# Nanobody mutations against a Caballeronia Fis family regulator

The target was a Fis family transcriptional regulator from Caballeronia, possibly a single domain of it.

Target sequence: MPRHDADTVILQCRLALEVMRQGGASRTEAQCIAHAVLLTRLLSEVGHGLLDPDIIREAEEGMLAMLDAGAQTGEWRLSEARLPGLMAIVNEHDRQLREVRLADIIACNERLERFIAATTQAPDSKAA

Starting nanobody, numbered sequentially: EVQLVESGGRLVRTGGSLRLSCAASGFTISNDIMGWFRQAPGKEREVVAAITPSGSYTWHADFVKGRFTISRDNAKNTVYLQMNSLKPEDTAVYYCAAIRRRGGPGAYDYELYWGQGTQVTVSS

Predicted structure:
Amino acid sequence: MPRHDADTVILQCRLALEVMRQGGASRTEAQCIAHAVLLTRLLSEVGHGLLDPDIIREAEEGMLAMLDAGAQTGEWRLSEARLPGLMAIVNEHDRQLREVRLADIIACNERLERFIAATTQAPDSKAA
Amino acid sequence: EVQLVESGGRLVRTGGSLRLSCAASGFTISNDIMGWFRQAPGKEREVVAAITPSGSYTWHADFVKGRFTISRDNAKNTVYLQMNSLKPEDTAVYYCAAIRRRGGPGAYDYELYWGQGTQVTVSS
């Protein structure tokens, strides 16, 4: 990934995590971190991961639960106990964006975006 | 039409202080993440600090933590970088950037606006 693009993405992730650490998270921060967690997992699955898969899985479960709760209640909370795991994932994501081939990052991100679109934009078909 | 204009860069002595300003025109920055980047001679551009749209939360790179402070004044459409305890290693062109999210999920769907840069030189 071009360095300034990698830096811009990671800057947003680190700022979002700081907002979460201070208890100020909104949908914006939650979505930013959730996307980073999921993309880190996909890149790790295709052989670009150095982080323990259990750390990633637990973080993903927590982020999905927070997204569900946030969508229902407006409270985008993440327990303080989950923050160290998220810091580790953001650091791993930073490494991946700098060291992994751009084509692999693009392919994984396109796969993730199609997955997100399919799960949030399911067609509403009416029999007429 | 859309411009970010940095100002305040100059020559200062080691240990000195400097405040950079970045004024936006042609758009309002109140909904944007604002950041400062720098590029030293022969080096790649690097991120220095970031601030949320409201100004309530900031992040600083470790190499400037405790010395530099990003802030913003949305009423003046301006972002600042207060630079204290300056070192020769801080010599660089400093750029401000506006990061406008386009509404996609995560940090990958954005527009990026750059300033023209302001030169900071720290003498021994």

All structures and binding effects described here were computed, and none was measured.

## Round 1

R101H, P105Y, G106L and Y110L altered the nanobody's CDR3 loop. Arg101 had touched target Thr28, Gly106 had grazed the target, and Tyr110 and the Pro105 backbone had hydrogen-bonded to target Asp5 and His35, respectively. The variant scored far below the starting design, which remained the reference. No reliable pose emerged to explain the loss.

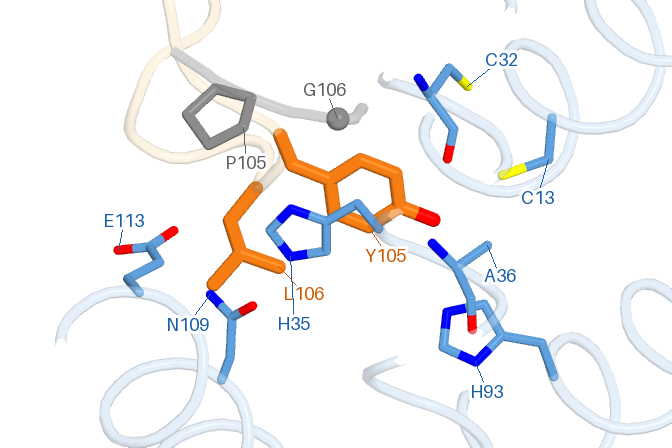
P105Y and G106L near target Cys32, His35 and His93, with old side chains gray, new ones orange and target residues blue. These views use one predicted model apiece and draw its polar contacts as dashes; only those that persist from model to model count as bonds in the text.

## Round 2

Y57F, in CDR2, accompanied R101Y, G106N and L112I. Tyr57 had rested against target Val19, Gln22 and Gly24, while Leu112 had brushed target His4 and Thr8. Predicted binding was much weaker. Although two mutations were conservative, the variant could not be placed confidently, leaving the cause unresolved.

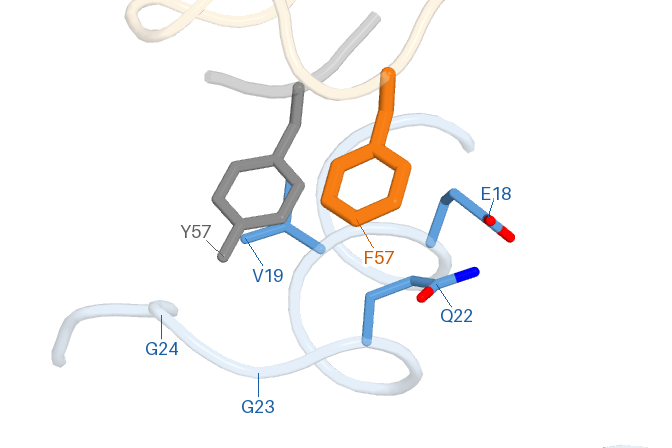
Y57F beside target Val19, Gln22 and Gly24.

## Round 3

This round combined Y57L, R101Q, P105T and Y108V. Tyr108 had contacted target Val9, His35 and Leu39 and hydrogen-bonded to target His93. A large predicted loss followed, without a dependable pose. Valine may have been too short to replace the ring, though its effect was not isolated.

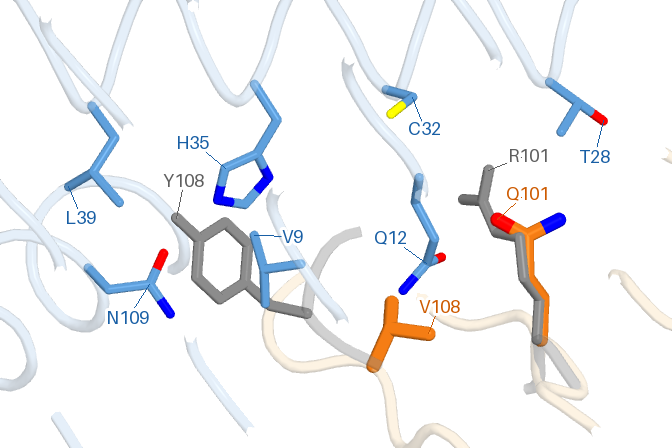
Y108V and R101Q with target Val9, Thr28, His35 and Leu39.

## Round 4

I33T, T58K and A107N changed one residue in each CDR. Ile33 had met target Leu15, Thr58 had skimmed target Leu15 and Glu18, and Ala107 had touched target Val9 and Gln12. The set was predicted to destabilize the complex greatly. The pose was uncertain, but polar replacements may have suited these hydrophobic contacts poorly.

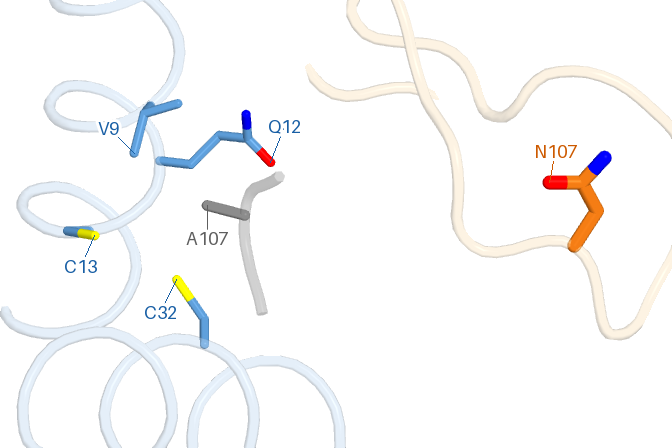
A107N among target Val9, Gln12, Cys13 and Cys32.

## Round 5

A50F, Y57T and G106Y were introduced together. Ala50 had sat against target Leu11, and Gly106 had lain near target Gln31, Cys32 and His35. The design scored far below the reference. Crowding by the new rings was plausible, but no trustworthy structure supported it.

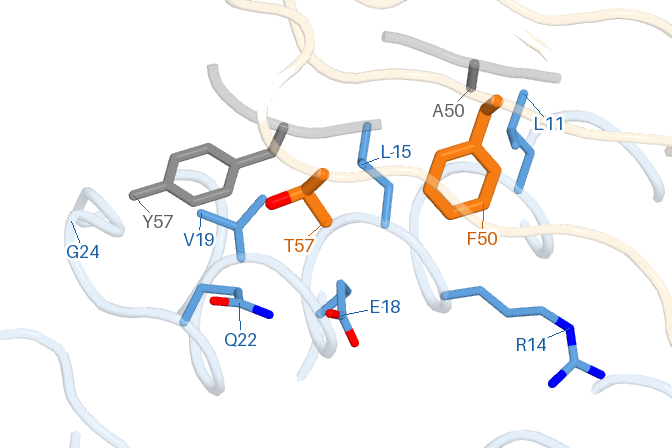
Y57T and A50F near target Leu11, Leu15, Val19 and Gln22.

## Round 6

I33M, A50P, Y57L and P105T replaced residues contacting target Leu15, Leu11, Val19 and His35, respectively. They were predicted to diminish binding sharply, and no convincing pose was found. Proline lacks a backbone amide hydrogen and might have disturbed the strand at nanobody position 50.

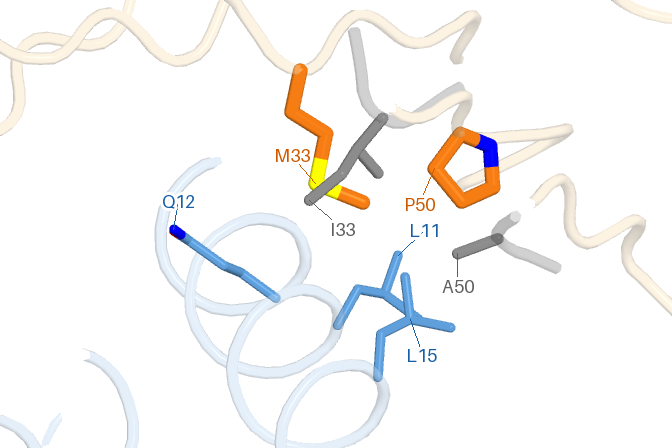
I33M and A50P beside target Leu11, Gln12 and Leu15.

## Round 7

G106L, A107F, Y108G and L112Y all fell in CDR3, where the Ala107 backbone had hydrogen-bonded to target Gln12 and Tyr108 to target His93. The predicted loss was large. The new contacts could not be established, but glycine at 108 may have removed packing and loosened the loop.

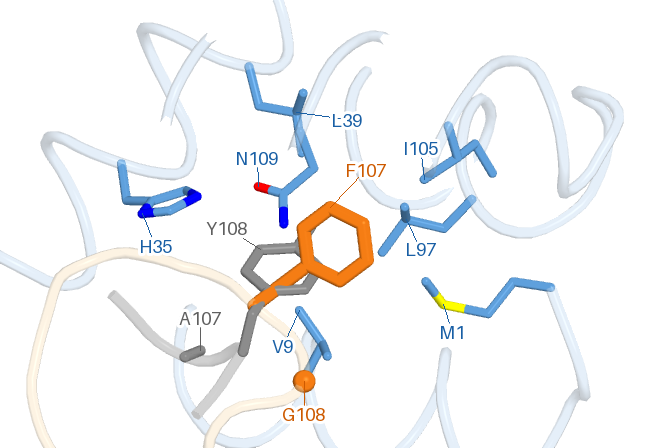
A107F and Y108G with target Val9, His35 and Leu39.

## Round 8

P105L, A107Y and Y108P altered the stretch that had faced target Val9, Gln12, His35 and Leu39. Predicted binding was far weaker, with no well-defined pose. Exchanging aromatic Tyr108 for backbone-restricting proline was one possible cause, although the three mutations could not be judged separately.

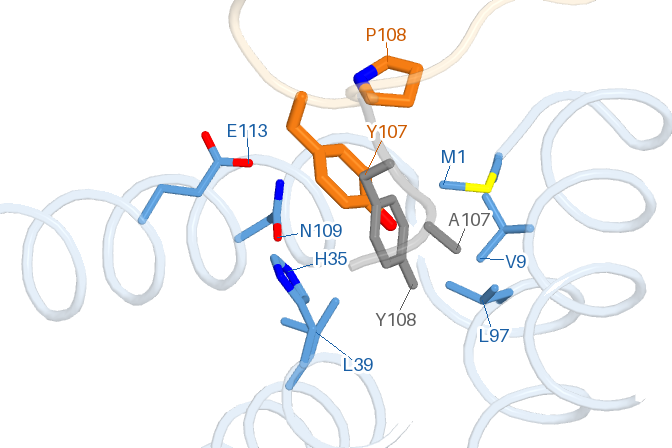
A107Y and Y108P near target Met1, Val9, His35 and Leu39.

## Round 9

The mutations were P105N, Y108F, Y110T and L112I. The first three positions had hydrogen-bonded to target His35, His93 and Asp5, respectively, whereas Leu112 had made only marginal contact. The variant scored above the starting design and became the reference.

Phe108 packed against target Met1, Val9, His35, Leu39 and Asn109, and both Ile112 and framework Trp114 met target Thr8. All three hydrogen bonds disappeared, as did that between Ala107 and target Gln12. Broader nonpolar packing probably outweighed these losses, but no single mutation could be credited.

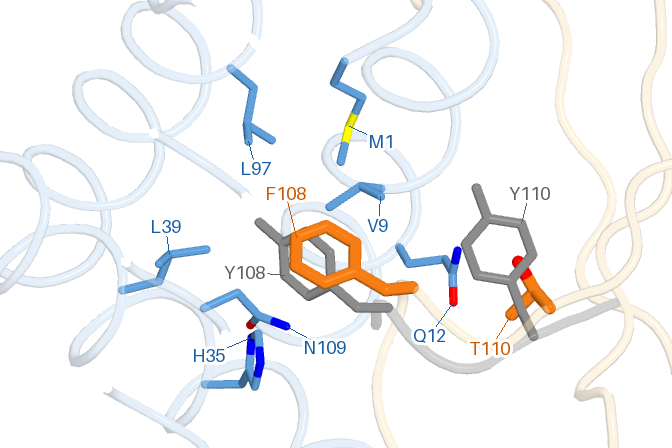
Y108F and Y110T with target Met1, Val9, Gln12, Leu39 and Asn109.

## Round 10

I51T, Y57R, T58V and F108L were made on the new reference. Ile51 and Thr58 had grazed target Leu15, Tyr57 had covered target Val19, and Phe108 had lain against target Val9 and Leu39. The set was predicted to destabilize the complex severely. Losing two aromatic rings may have mattered, though the pose was too uncertain to tell.

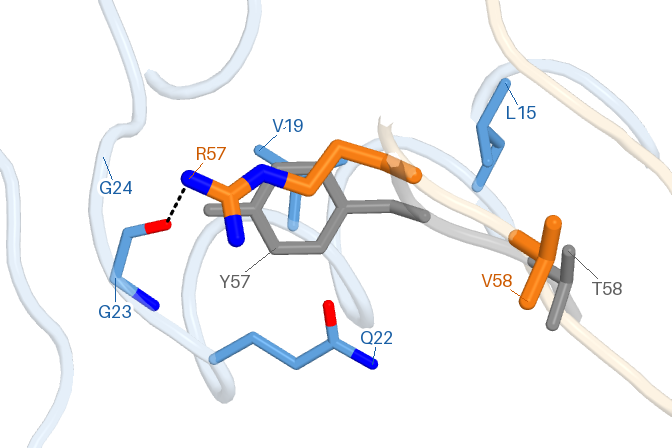
Y57R and T58V beside target Leu15, Val19 and Gln22.

## Round 11

A107Y and I112R were combined with the reversion T110Y. Ala107 had touched only target Val9, Thr110 had brushed target Gln12, and Ile112 had contacted target Thr8. These mutations were predicted to boost binding and were carried forward in a new reference.

Tyr107 packed against target Val9, Cys13, His35, Ala36 and Leu39 and hydrogen-bonded to target His93, while Phe108 gained contact with target Leu97. Tyr110 hydrogen-bonded to the backbone of target Asp5, whose side chain formed a salt bridge with Arg112. Tyr107 thus appeared to assume the original role of Tyr108. A107Y had also featured in the predicted loss of round 8, suggesting that any benefit depended on its neighbors.

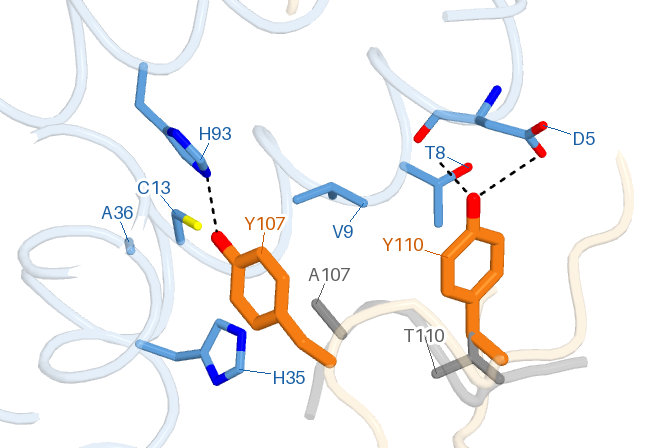
A107Y and T110Y with target Asp5, Val9, His35 and His93.

## Round 12

G35S, Y57F, W59V and R112Y came next. Gly35 had skimmed target Leu11, Trp59 had covered target Arg14, Leu15 and Glu18, and Arg112 had paired with target Asp5. The result was a large predicted loss. Phe57 no longer reached target Gly24, Val59 lost target Glu18, and neutral Tyr112 could not keep the salt bridge. Reduced packing and lost charge pairing probably both contributed.

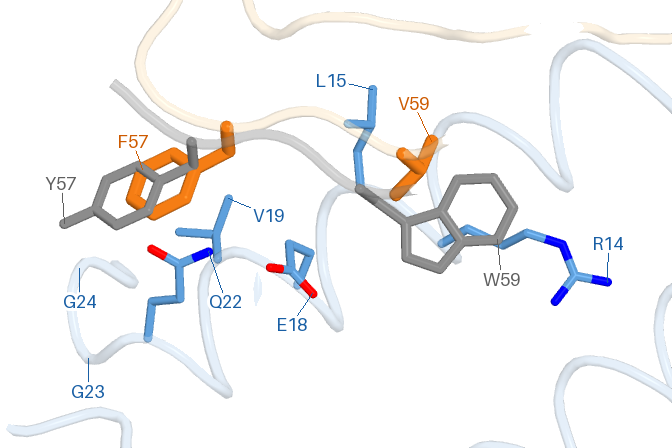
Y57F and W59V near target Arg14, Glu18, Val19 and Gly24.

## Round 13

This variant carried I51W, T52M, W59Q and I99Y. The first three positions had bordered target Leu15, and Ile99 had fitted against target Thr8, Leu11 and Gln12. It scored far below the reference and lacked a credible pose. Three enlarged side chains may have crowded the target helix.

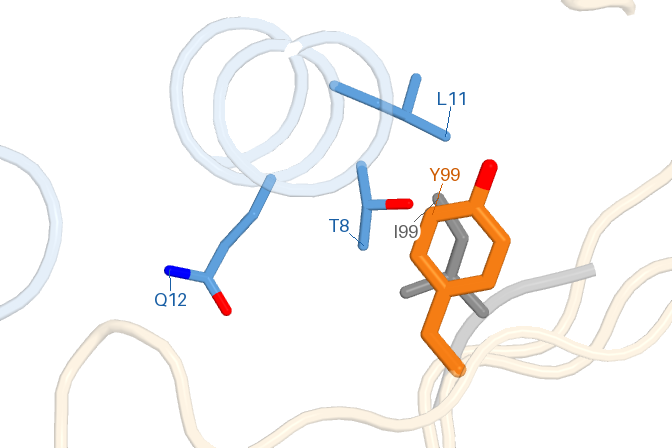
I99Y beside target Thr8, Leu11 and Gln12.

## Round 14

T52S, Y57N and Y107F changed residues that had contacted target Leu15, Val19 and His93, respectively. Predicted binding was much weaker. Lacking a hydroxyl, Phe107 lost the bond to target His93 and shifted toward target Met1 and Asn109, while Phe108 left target Val9 and Leu39. The hydroxyl may have kept the two rings in separate sites, although Ser52 and Asn57 also lost contacts.

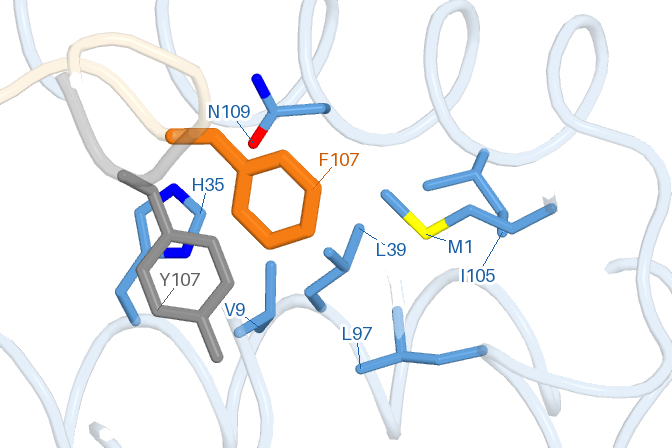
Y107F among target Met1, Val9, Leu39 and Asn109.

## Round 15

A50R, Y57R and R101M were tested together. Ala50 had nestled against target Leu11 and Leu15, whereas Arg101 had only grazed target Gln12. The mutations were predicted to diminish binding greatly. No reliable structure resulted, but burying a long, charged arginine beside two leucines was a plausible penalty.

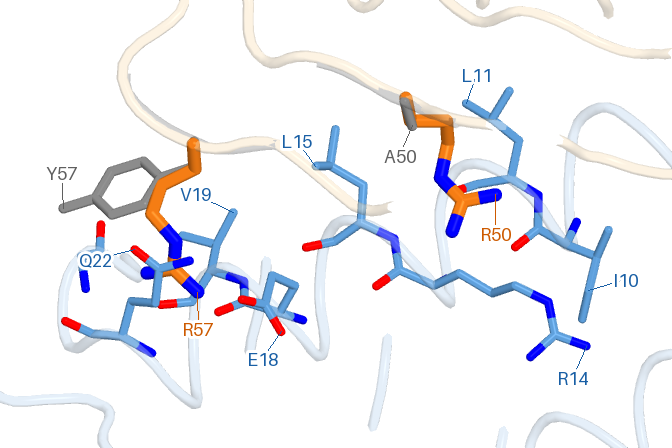
Y57R and A50R near target Leu11, Arg14, Leu15 and Val19.

## Round 16

Y57E, Y107L and F108Y replaced aromatic residues whose target partners had included Val19, His93 and Leu97, respectively. The design scored far below the reference. The nanobody shifted, and none of the new residues held a consistent target contact, suggesting that the original side chains had jointly helped fix its orientation.

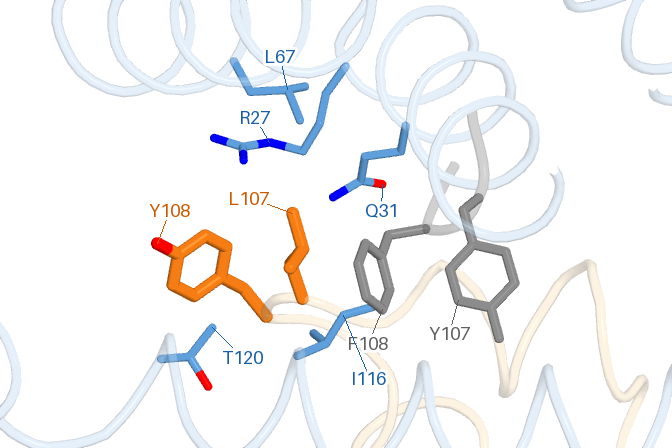
Y107L and F108Y shown with target Arg27, Gln31, Leu67 and Ile116.

## Round 17

Y57D, Y107L and R112K altered residues that had engaged target Gln22, His93 and Asp5, respectively. They were predicted to destabilize the complex markedly. Lys112 preserved the salt bridge, but Asp57 retained only target Val19, Leu107 made no bond to target His93, and Phe108 lost target Val9 and Leu39. The two tyrosine replacements therefore seemed the likelier causes.

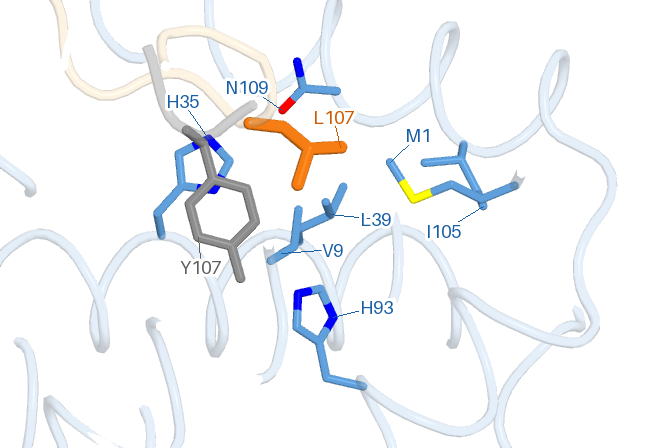
Y107L with target Met1, Val9, Leu39 and His93.

## Round 18

G106L, Y107P and F108Y changed consecutive residues. Gly106 had made no persistent contact, Tyr107 had bonded to target His93, and Phe108 had reached target Leu97 and Ile105. The predicted loss was large. Tyr108 took over the bond to target His93 but gave up target Leu97 and Ile105, and Pro107 touched only target Asn109. One ring apparently could not cover both sites.

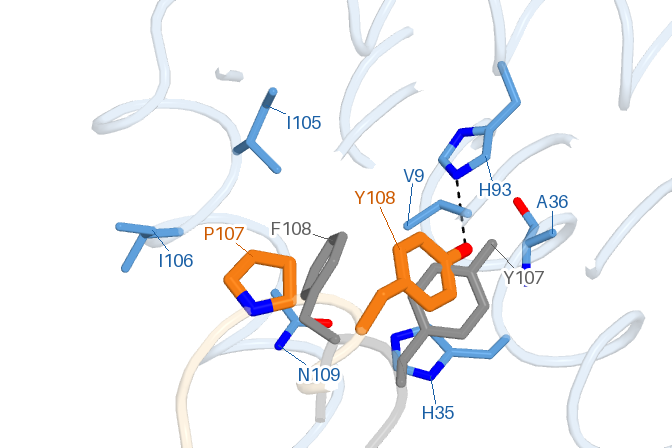
F108Y and Y107P near target Val9, His35, His93 and Asn109.

## Final design and target preferences

The round 11 design was the best overall and scored far above the start, with moderate confidence in its predicted interface. Its net mutations were P105N, A107Y, Y108F and L112R.

Final sequence: EVQLVESGGRLVRTGGSLRLSCAASGFTISNDIMGWFRQAPGKEREVVAAITPSGSYTWHADFVKGRFTISRDNAKNTVYLQMNSLKPEDTAVYYCAAIRRRGGNGYFDYERYWGQGTQVTVSS

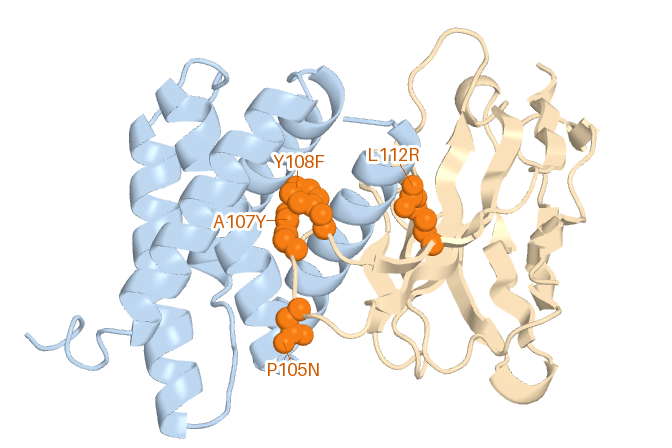
The whole final complex, with the target pale blue, the nanobody pale orange and side chains that differ from the start as orange spheres.

Mutations always came in groups, so preferences at individual positions remained inferences. The predictions favored adjacent aromatic residues in CDR3: Tyr107 to pack near target His35 and hydrogen-bond to target His93, and Phe108 to cover the hydrophobic patch of target Val9, Leu39, Leu97 and Ile105. They also favored Tyr110 and a positive side chain at 112, both directed at target Asp5.

Along the target helix from Thr8 to Gln22, the predictions favored keeping the nanobody's small Ala50, aliphatic Ile33 and Ile99, and aromatic Tyr57 and Trp59. Framework Glu44 and Arg45, never varied, supplied salt bridges to target Arg3 and Asp7. The changes to avoid, each seen only in large predicted losses, were replacing Tyr57 or Trp59, putting bulk or proline at 50, removing the aromatic ring at 108, and replacing Tyr107 once it was present.